# Shaping a minibinder for a scytalone dehydratase-like protein

The target is a scytalone dehydratase-like domain-containing protein.

Target sequence: MASQQPTFQDVLGCQEALYEWAESYDTKDWDRLAKCIAPTLRIDYRSFLDKLWEAMAADEFIQMASSPHFLGNKRIKTQHFVGGAVRWTKTSDTDMVGYHQMRVAHQKYEDEELTRVAVKGHAHGMATVQYRKVDGTWKFAGIEPGIRWSEYDYDKIFQPDGTA

Starting minibinder: NDDGEDTSPEGRVRNAVFSYLFRRFLRAFRAGDLRGQKALAKRFLDFPIDPVGDYLARRIRRNAGDPAVRAAVNQLVYLLSLPFF

Folding the sequences together gives this model.
């Protein structure tokens, strides 16, 4: 499949979609998330668990992210710090790939008052992000995460505590 | 029951599958078999995430005095959470 040259507007549109994805996660705004993602997403976890969703429905993607076992847990605060892509690839008029540095900070609090930190942990690495142009607007359309290392107690952030 | 378990026929079948997968996961975990652990974690991803998470939370509550079960649940949750966030 031949590459095309991305335009400046292609890059800006994809960056906006990525920012909206990250902000949606960090503010737990699932309606905002719904507006910046494509109707289906390619979710590539093959490097971690040998799992690939070729075309995950957007509502399934939102349901996974917003689960009280993950980011729906109001005691967990995050910041998804996304870098500009080190490389852009345009694979069709409606398909772009960005290769981004990403760092995600996490703090889990003892309760929903968000005053006393129980656990903190951070992940560092890269994300390969797919973008698709839908009705003239670039949308977040997939992700292959590439965690290179983590610090503090990242493995404990999402551990169940026996309460919903 | 009081811990929110789905007791419908569909829920009971799903919980039986989770119990089967978790027993195998626990065996792989005790053996230090990371490849087996990942293969079994992948099987949980064939299900909606909320029932999986609810099952694992119940497992912790029902086995609070068993450190091996807690450690295995924590490892499984870690493997399931790596690619999401």
């Amino acid at each position: 499949m031949a590459s095309q040259q991305p335009t400046f507007q292609d890059v800006l549109g994809c960056q906006e979609a990525l920012y909206e994805w990250a902000e949606s996660y960090d503010t737990k705004d699932w309606d905002r998330l719904a507006k910046c993602i494509a109707p289906t997403l390619r979710i590539d976890y093959r490097s971690f668990l040998d799992k690939l969703w070729e075309a995950m429905a957007a509502d399934e993607f939102i349901q996974m992210a917003s689960s009280p076992h993950f980011l729906g847990n109001k005691r967990i605060k995050t910041q998804h710090f996304v870098g500009g892509a080190v490389r852009w690839t345009k694979t069709s008029d409606t398909d772009m790939v960005g290769y981004h540095q990403m760092r995600v900070a996490h703090q889990k609090y003892e309760d929903e008052e968000l005053t006393r930190v129980a656990v903190k942990g951070h992940a560092h690495g890269m994300a390969t992000v797919q973008y698709r142009k839908v009705d003239g607007t670039w949308k977040f359309a997939g992700i292959e995460p590439g965690i290179r290392w983590s610090e503090y107690d990242y493995d404990k952030i999402f551990q169940p505590d026996g309460t919903a | 029951n009081d811990d929110g378990e789905d007791t419908s026929p569909e829920g009971r079948v799903r919980n039986a599958v989770f119990s089967y997968l978790f027993r195998r996961f626990l065996r792989a975990f005790r053996a230090g078999d990371l490849r087996g652990q990942k293969a079994l974690a992948k099987r949980f991803l064939d299900f909606p995430i909320d029932p999986v998470g609810d099952y694992l939370a119940r497992r912790i509550r029902r086995n609070a005095g068993d450190p091996a079960v807690r450690a295995a649940v924590n490892q499984l949750v870690y493997l399931l959470s790596l690619p999401f966030f």

All structures and binding outcomes here come from evaluating computer models, and none has been measured.

## Helix 2 and the binder's C-terminal end

The binder's Ala41, in helix 2, only grazes the target's Leu49. Is predicted binding tighter, looser or the same with A41Y?

Much looser, so the starting design remains the running best. The variant cannot be placed reliably on the target, which leaves no new contacts to read. A tyrosine ring may simply be too large for this spot.

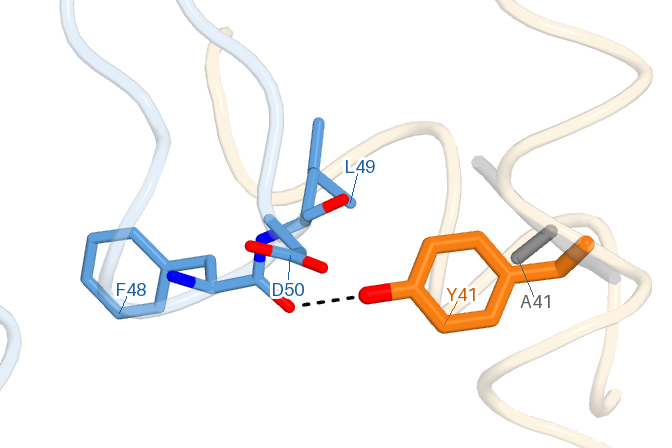
A41Y near the target's Phe48, Leu49 and Asp50, with the old side chain in gray, the new one in orange and target residues in blue. Each close-up shows one of several predicted models, with close polar atoms joined by dashes; a bond that most other predictions lack is treated as absent in the text.

In the binder's helix 4, Ser81 rests against the target's Phe158, while Phe84 meets the target's Tyr45, Met64 and Phe70. How does a variant with both S81V and F84W compare with the running best?

Its predicted affinity is about the same, and neither substitution is kept. Val81 touches the target's Phe70 and Phe158 and makes a backbone hydrogen bond to Tyr45. Trp84 lies against target strand residues including Met102, Val104, Met126 and Ile147. The new contacts may only replace what is given up, though the effects of the two substitutions cannot be separated.

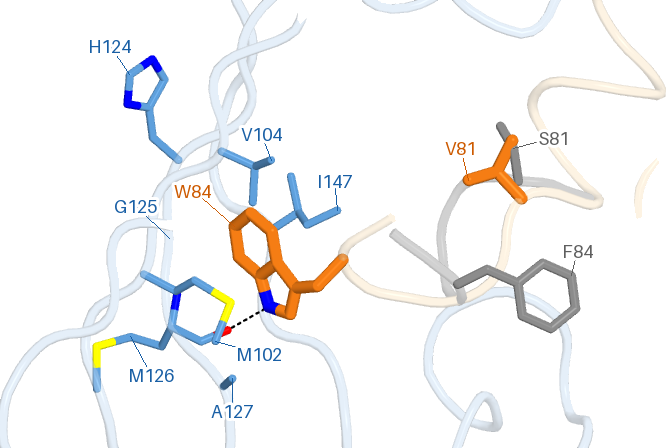
S81V and F84W, with the old binder laid onto the new pose, near target residues including Met102, Val104, Met126 and Ile147.

## Helix 3 and the tip of helix 4

The binder's Ile49, in helix 3, nestles against the target's Met64 and Phe70. What would you expect from I49H?

Expect weaker binding, so isoleucine stays. His49 still reaches the target's Met64 but loses Phe70. A flat, polar imidazole is probably a poorer match for this oily patch than a branched hydrocarbon.

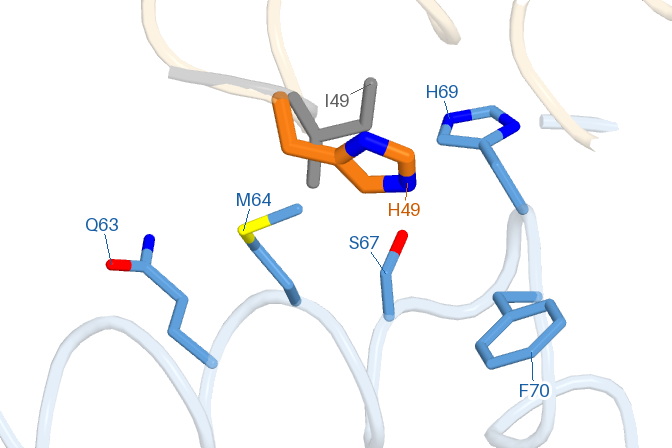
I49H beside the target's Met64, Ser67, His69 and Phe70.

The binder's terminal Phe85 touches the target's Tyr25, Ala65, Phe70, Leu71 and Phe158, and its backbone hydrogen-bonds to His106. Does F85M tighten modelled binding, loosen it or leave it alone?

It leaves it about the same and is not carried forward. Met85 lies against the target's Val104 and Ile147, with a backbone hydrogen bond to His80. The chain end may be mobile enough to find more than one acceptable hydrophobic resting place.

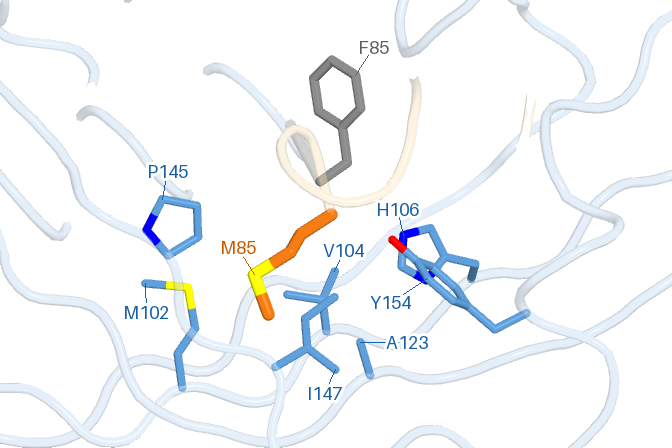
F85M among target residues including Val104, His106 and Ile147.

Gly53, in the binder's helix 3, sits just within reach of the target's His69. How does G53Y measure up in predicted affinity?

It falls short of the running best. Tyr53 contacts the target's His69 and Phe70, but the binder's Ile49 loses target Met64, and the binder's Asp54 loses its backbone hydrogen bond to His69. The added bulk seems to prop helix 3 away from its close fit.

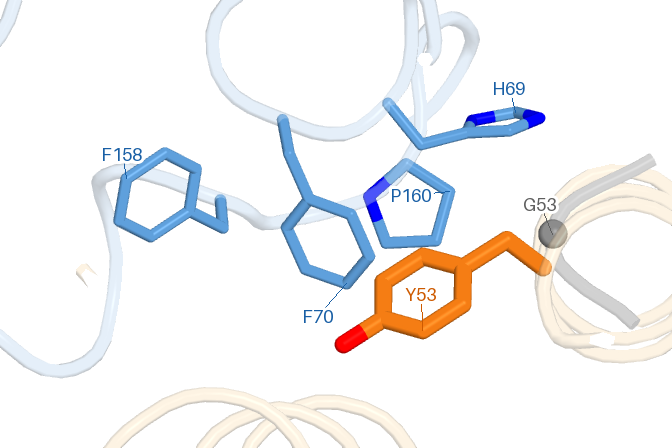
G53Y with the target's His69, Phe70, Phe158 and Pro160.

The binder's Leu80, in helix 4, makes only glancing contact with the target's Leu49 and Phe70. What should happen with L80A?

Binding is predicted to weaken, and leucine is retained. Ala80 merely brushes the target's Tyr45. Such light contacts do not explain the result, although leucine might help support the binder's own fold.

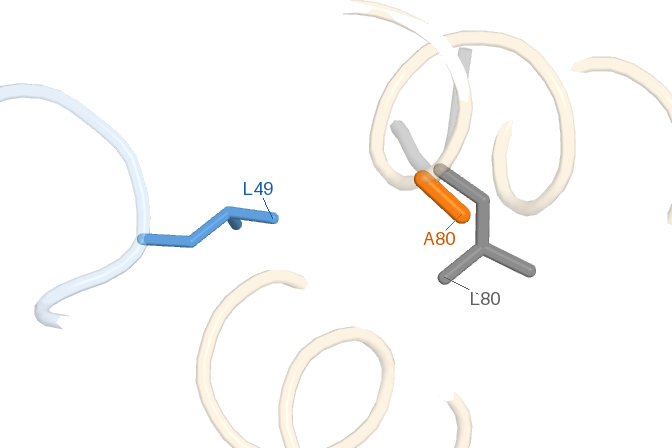
L80A near the target's Leu49.

In helix 3, the binder's Asp50 hydrogen-bonds to the target's Ser67. What is your verdict on D50N: tighter, looser or the same?

About the same in the prediction, so the running best is unchanged. Asn50 preserves the bond to the target's Ser67. Because the amide removes the charge while keeping a similar shape, a negative charge appears unnecessary here.

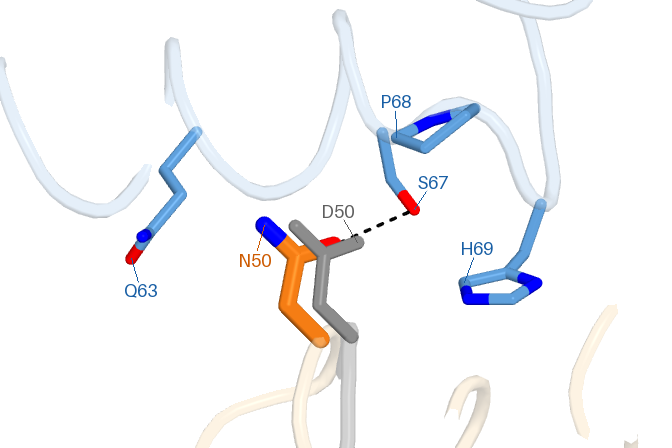
D50N beside the target's Gln63, Ser67, Pro68 and His69.

## Along helix 4

The binder's Leu82 leans on the target's Phe48. How does the L82W variant compare with the running best?

It has higher predicted affinity and becomes the running best. Trp82 settles among the target's Ile43, Tyr45, Trp53, Met56, Phe61 and Met64, and the binder's Asn74 gains a hydrogen bond to target Gln159. The broad indole ring probably buries more of the target's aromatic and aliphatic surface than leucine can.

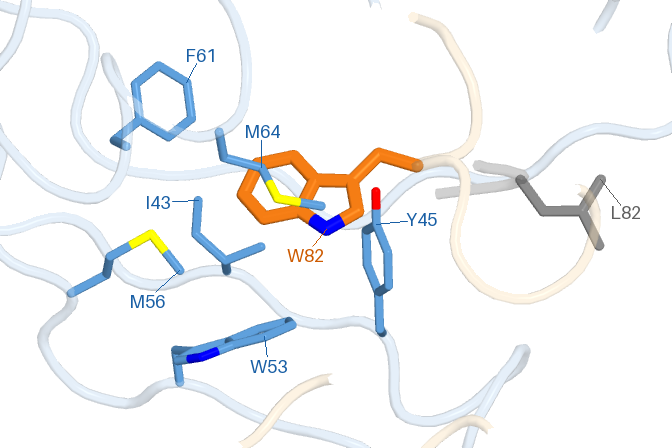
L82W, with the old binder laid onto the new pose, among the target's Ile43, Tyr45, Trp53, Met56, Phe61 and Met64.

Earlier in the same helix, Val77 sits against the target's Phe158 and Pro160. What would you expect if V77Y were applied?

Expect weaker binding, and valine stays. Tyr77 hydrogen-bonds to the target's His69 and touches Phe158, Gln159 and Pro160. However, the pose shifts, and the binder's Asn74, Tyr78 and Ser81 lose interactions with the target's Gln159, Tyr154 and Phe70, respectively. Making room for the ring may cost more than its hydrogen bond returns.

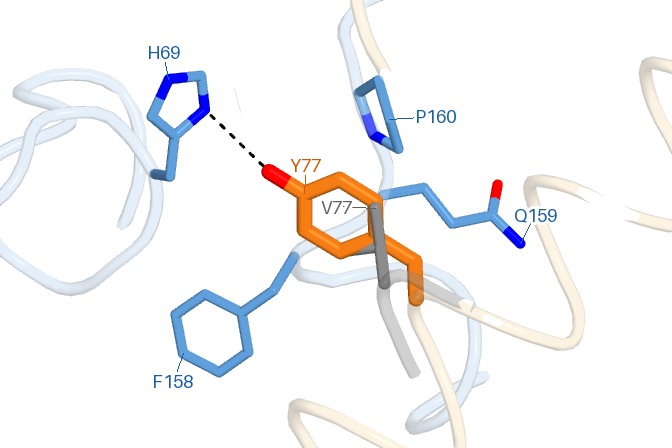
V77Y with the target's His69, Phe158, Gln159 and Pro160.

In the running best, the binder's Pro83 contacts the target's Tyr45, Phe48, Pro145 and Ile147. Is computed binding tighter, looser or unchanged with P83L?

Tighter, and P83L joins L82W in the running best. The binder repositions, placing Leu83 against the target's Tyr45, Trp53 and Met64. The backbones of binder residues Leu79 and Leu83 both hydrogen-bond to that tyrosine. Leucine likely reaches this hydrophobic patch better than proline does, and it is usually more comfortable in a helix.

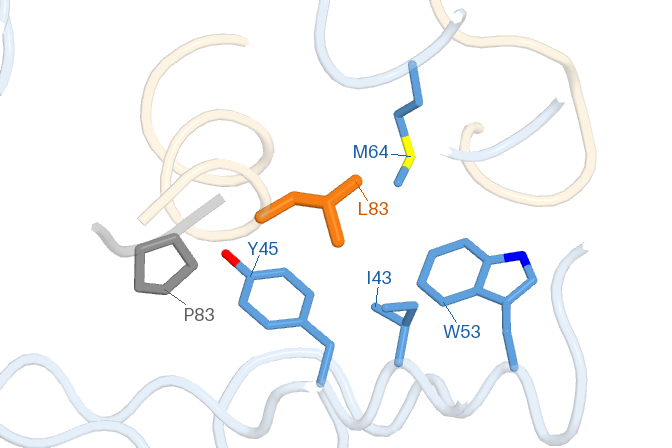
P83L, with the old binder laid onto the new pose, beside the target's Ile43, Tyr45, Trp53 and Met64.

## Around the target's Trp53, Leu49 and Ser67

The binder's Leu45, in helix 2, lies against the target's Lys51 and Trp53. Where does L45R stand relative to the running best?

Far below it in predicted affinity, and it is dropped. No trustworthy bound arrangement emerges, so the cause is uncertain. Arginine would replace a hydrophobic contact with a positive charge beside the target's Lys51, which could repel it.

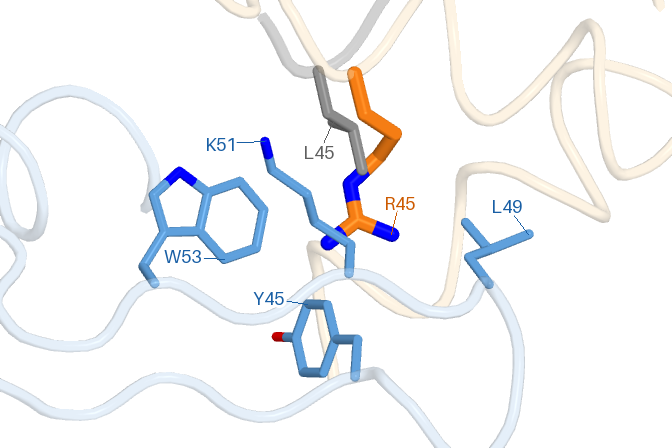
L45R near the target's Tyr45, Leu49, Lys51 and Trp53.

The binder's Leu83 touches the target's Tyr45, Trp53 and Met64. What would you expect from L83S?

Weaker binding is predicted, so leucine remains. Ser83 keeps the contact and backbone hydrogen bond with the target's Tyr45 but no longer reaches Trp53 or Met64. Proline also missed those residues, which suggests that leucine's nonpolar reach matters beyond any benefit of freeing the backbone.

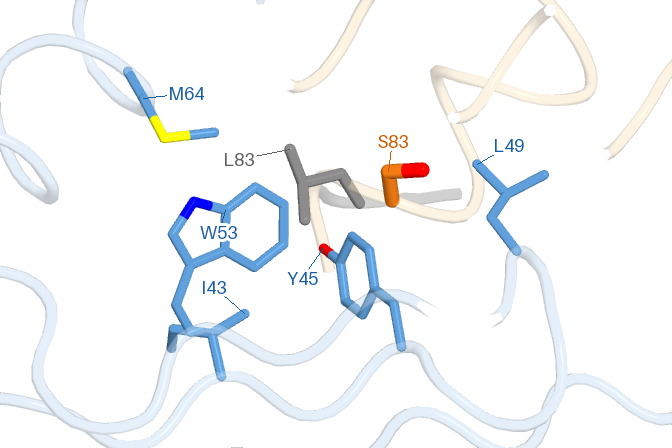
L83S with target residues including Tyr45, Trp53 and Met64.

The binder's Ala41 now rests on the target's Leu49, while its Asp50 touches and hydrogen-bonds to the target's Ser67. Do A41I and D50T together give tighter, looser or similar binding?

Tighter, by prediction, and both enter the running best. Ile41 keeps the contact with target Leu49, and Thr50 keeps the bond to target Ser67. Elsewhere, the binder's Leu80 gains target Phe70 and its Ser81 backbone bonds to target Tyr154, while its Leu83 loses target Met64. Isoleucine may fill the space beside Leu49 more snugly, but neither substitution can be credited alone.

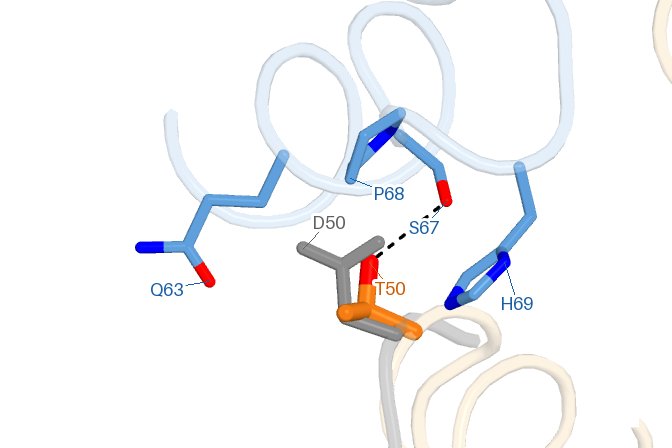
D50T beside the target's Gln63, Ser67, Pro68 and His69.

## Around the target's Phe48 and Phe70

In the current pose, the binder's Trp82 contacts the target's Phe48, Ala123, Ile147, Ser150 and Tyr154, with a backbone hydrogen bond to Tyr45. How does W82P compare in modelled affinity?

It falls far short, and tryptophan stays. Pro82 retains the backbone bond and touches the target's Tyr45, Phe48 and Ile147, but misses Ala123, Ser150 and Tyr154. The small ring probably leaves much of that surface uncovered and may also strain the helix.

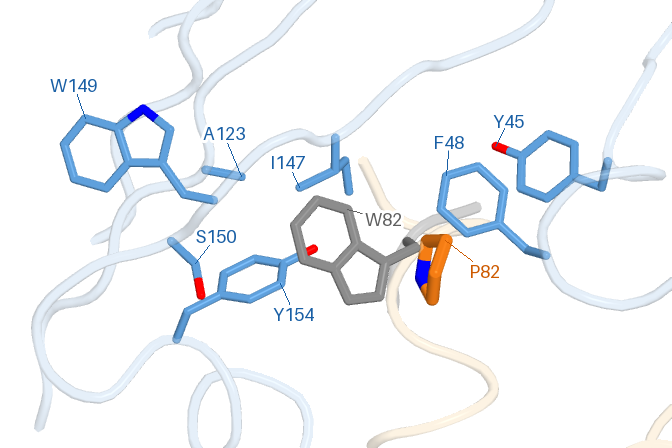
W82P among target residues including Tyr45, Phe48, Ile147 and Tyr154.

The binder's Ile41 meets the target's Leu49, and its Phe84 sits among the target's Met64, Ala65, Phe70 and Leu71. What should happen with I41V and F84L together?

Expect weaker binding, with neither substitution kept. Val41 still touches target Leu49. Leu84 trades the target's Met64 for Phe158 and preserves a backbone hydrogen bond to His80. Both side chains are smaller and may fill their spaces less completely, but either could be responsible.

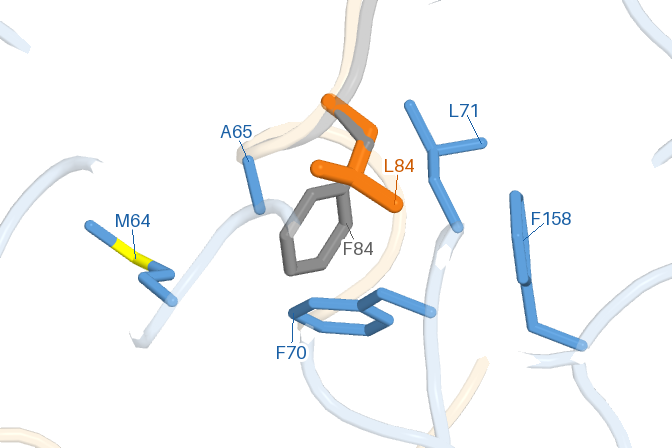
F84L with the target's Met64, Ala65, Phe70, Leu71 and Phe158.

With the binder's Ile41 still against the target's Leu49, what is the verdict on I41Y: tighter, looser or the same?

Predicted binding is much looser, so isoleucine stays. Tyr41 touches the target's Leu49 and hydrogen-bonds to the backbone of Phe48. Meanwhile, the binder's Lys38 loses target Phe48, and its Lys42 loses a hydrogen bond to the backbone of target Asp50. Together with A41Y, this suggests that tyrosine crowds helix 2 out of position.

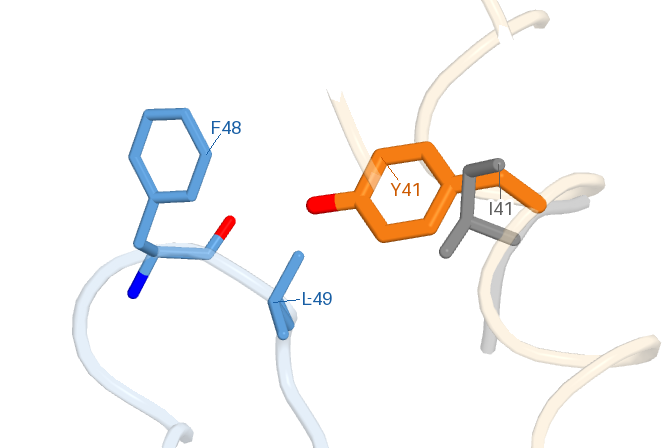
I41Y beside the target's Phe48 and Leu49.

The binder's Gly53 still only skims the target's His69. How does G53L compare with the running best?

Its predicted affinity is far lower, and glycine is retained. Leu53 contacts the target's His69 and Phe70, but the binder's Ile49 loses target Phe70 and its Thr50 loses the bond to target Ser67. As with tyrosine here, a bulky side chain appears to gain contacts at its neighbors' expense.

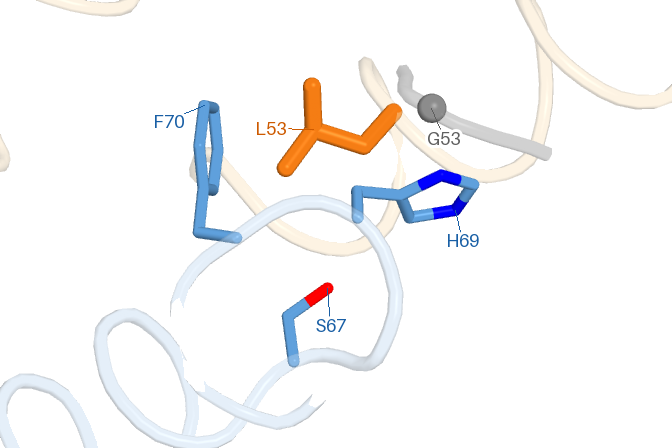
G53L near the target's Ser67, His69 and Phe70.

## The whole interface

The best design overall carries A41I, D50T, L82W and P83L. It is predicted to bind far better than the starting design, and its interface is modelled with confidence.

Final sequence: NDDGEDTSPEGRVRNAVFSYLFRRFLRAFRAGDLRGQKALIKRFLDFPITPVGDYLARRIRRNAGDPAVRAAVNQLVYLLSWLFF

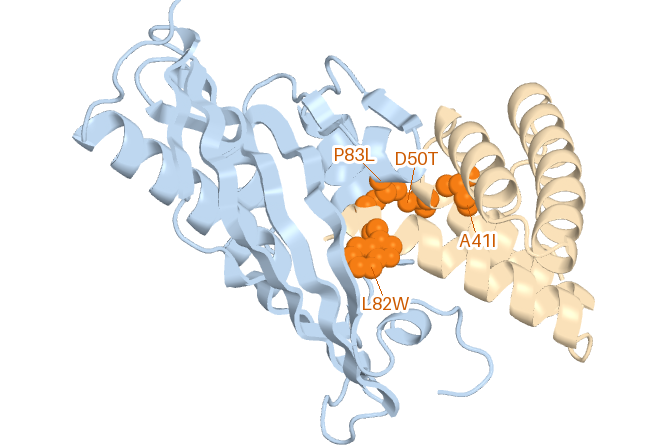
The final complex, with the target in pale blue, the binder in pale orange and the side chains changed from the start as orange spheres.

For this target, the predictions favor large hydrophobic side chains at the end of the binder's helix 4. Trp82 spans the target's Phe48, Ile147 and Tyr154, while Leu83 meets the target's Tyr45, Leu49 and Trp53. Each improves predicted binding as a single substitution. Phe84 covers the target's Met64 and Phe70, though the case for an aromatic there rests on paired substitutions. Position 85 accepts either phenylalanine or methionine.

Elsewhere on the binder, the predictions favor moderately sized aliphatic residues: Ile41, Leu45, Ile49, Val77 and Leu80. Position 50 suits a small hydrogen-bonding partner for the target's Ser67, with no apparent need for charge. The binder's Lys42 and Asp46 form salt bridges with the target's Asp50 and Lys51, and its Asp54 bonds to target His69, although no variant tests these directly.

The predictions argue against tyrosine at binder positions 41 and 77, bulk in place of Gly53, arginine at 45, histidine at 49, alanine at 80, proline at 82, and proline or serine at 83. Added size is favored where the target seems to have hydrophobic room for it, and disfavored where it appears to push a closely fitting helix out of place.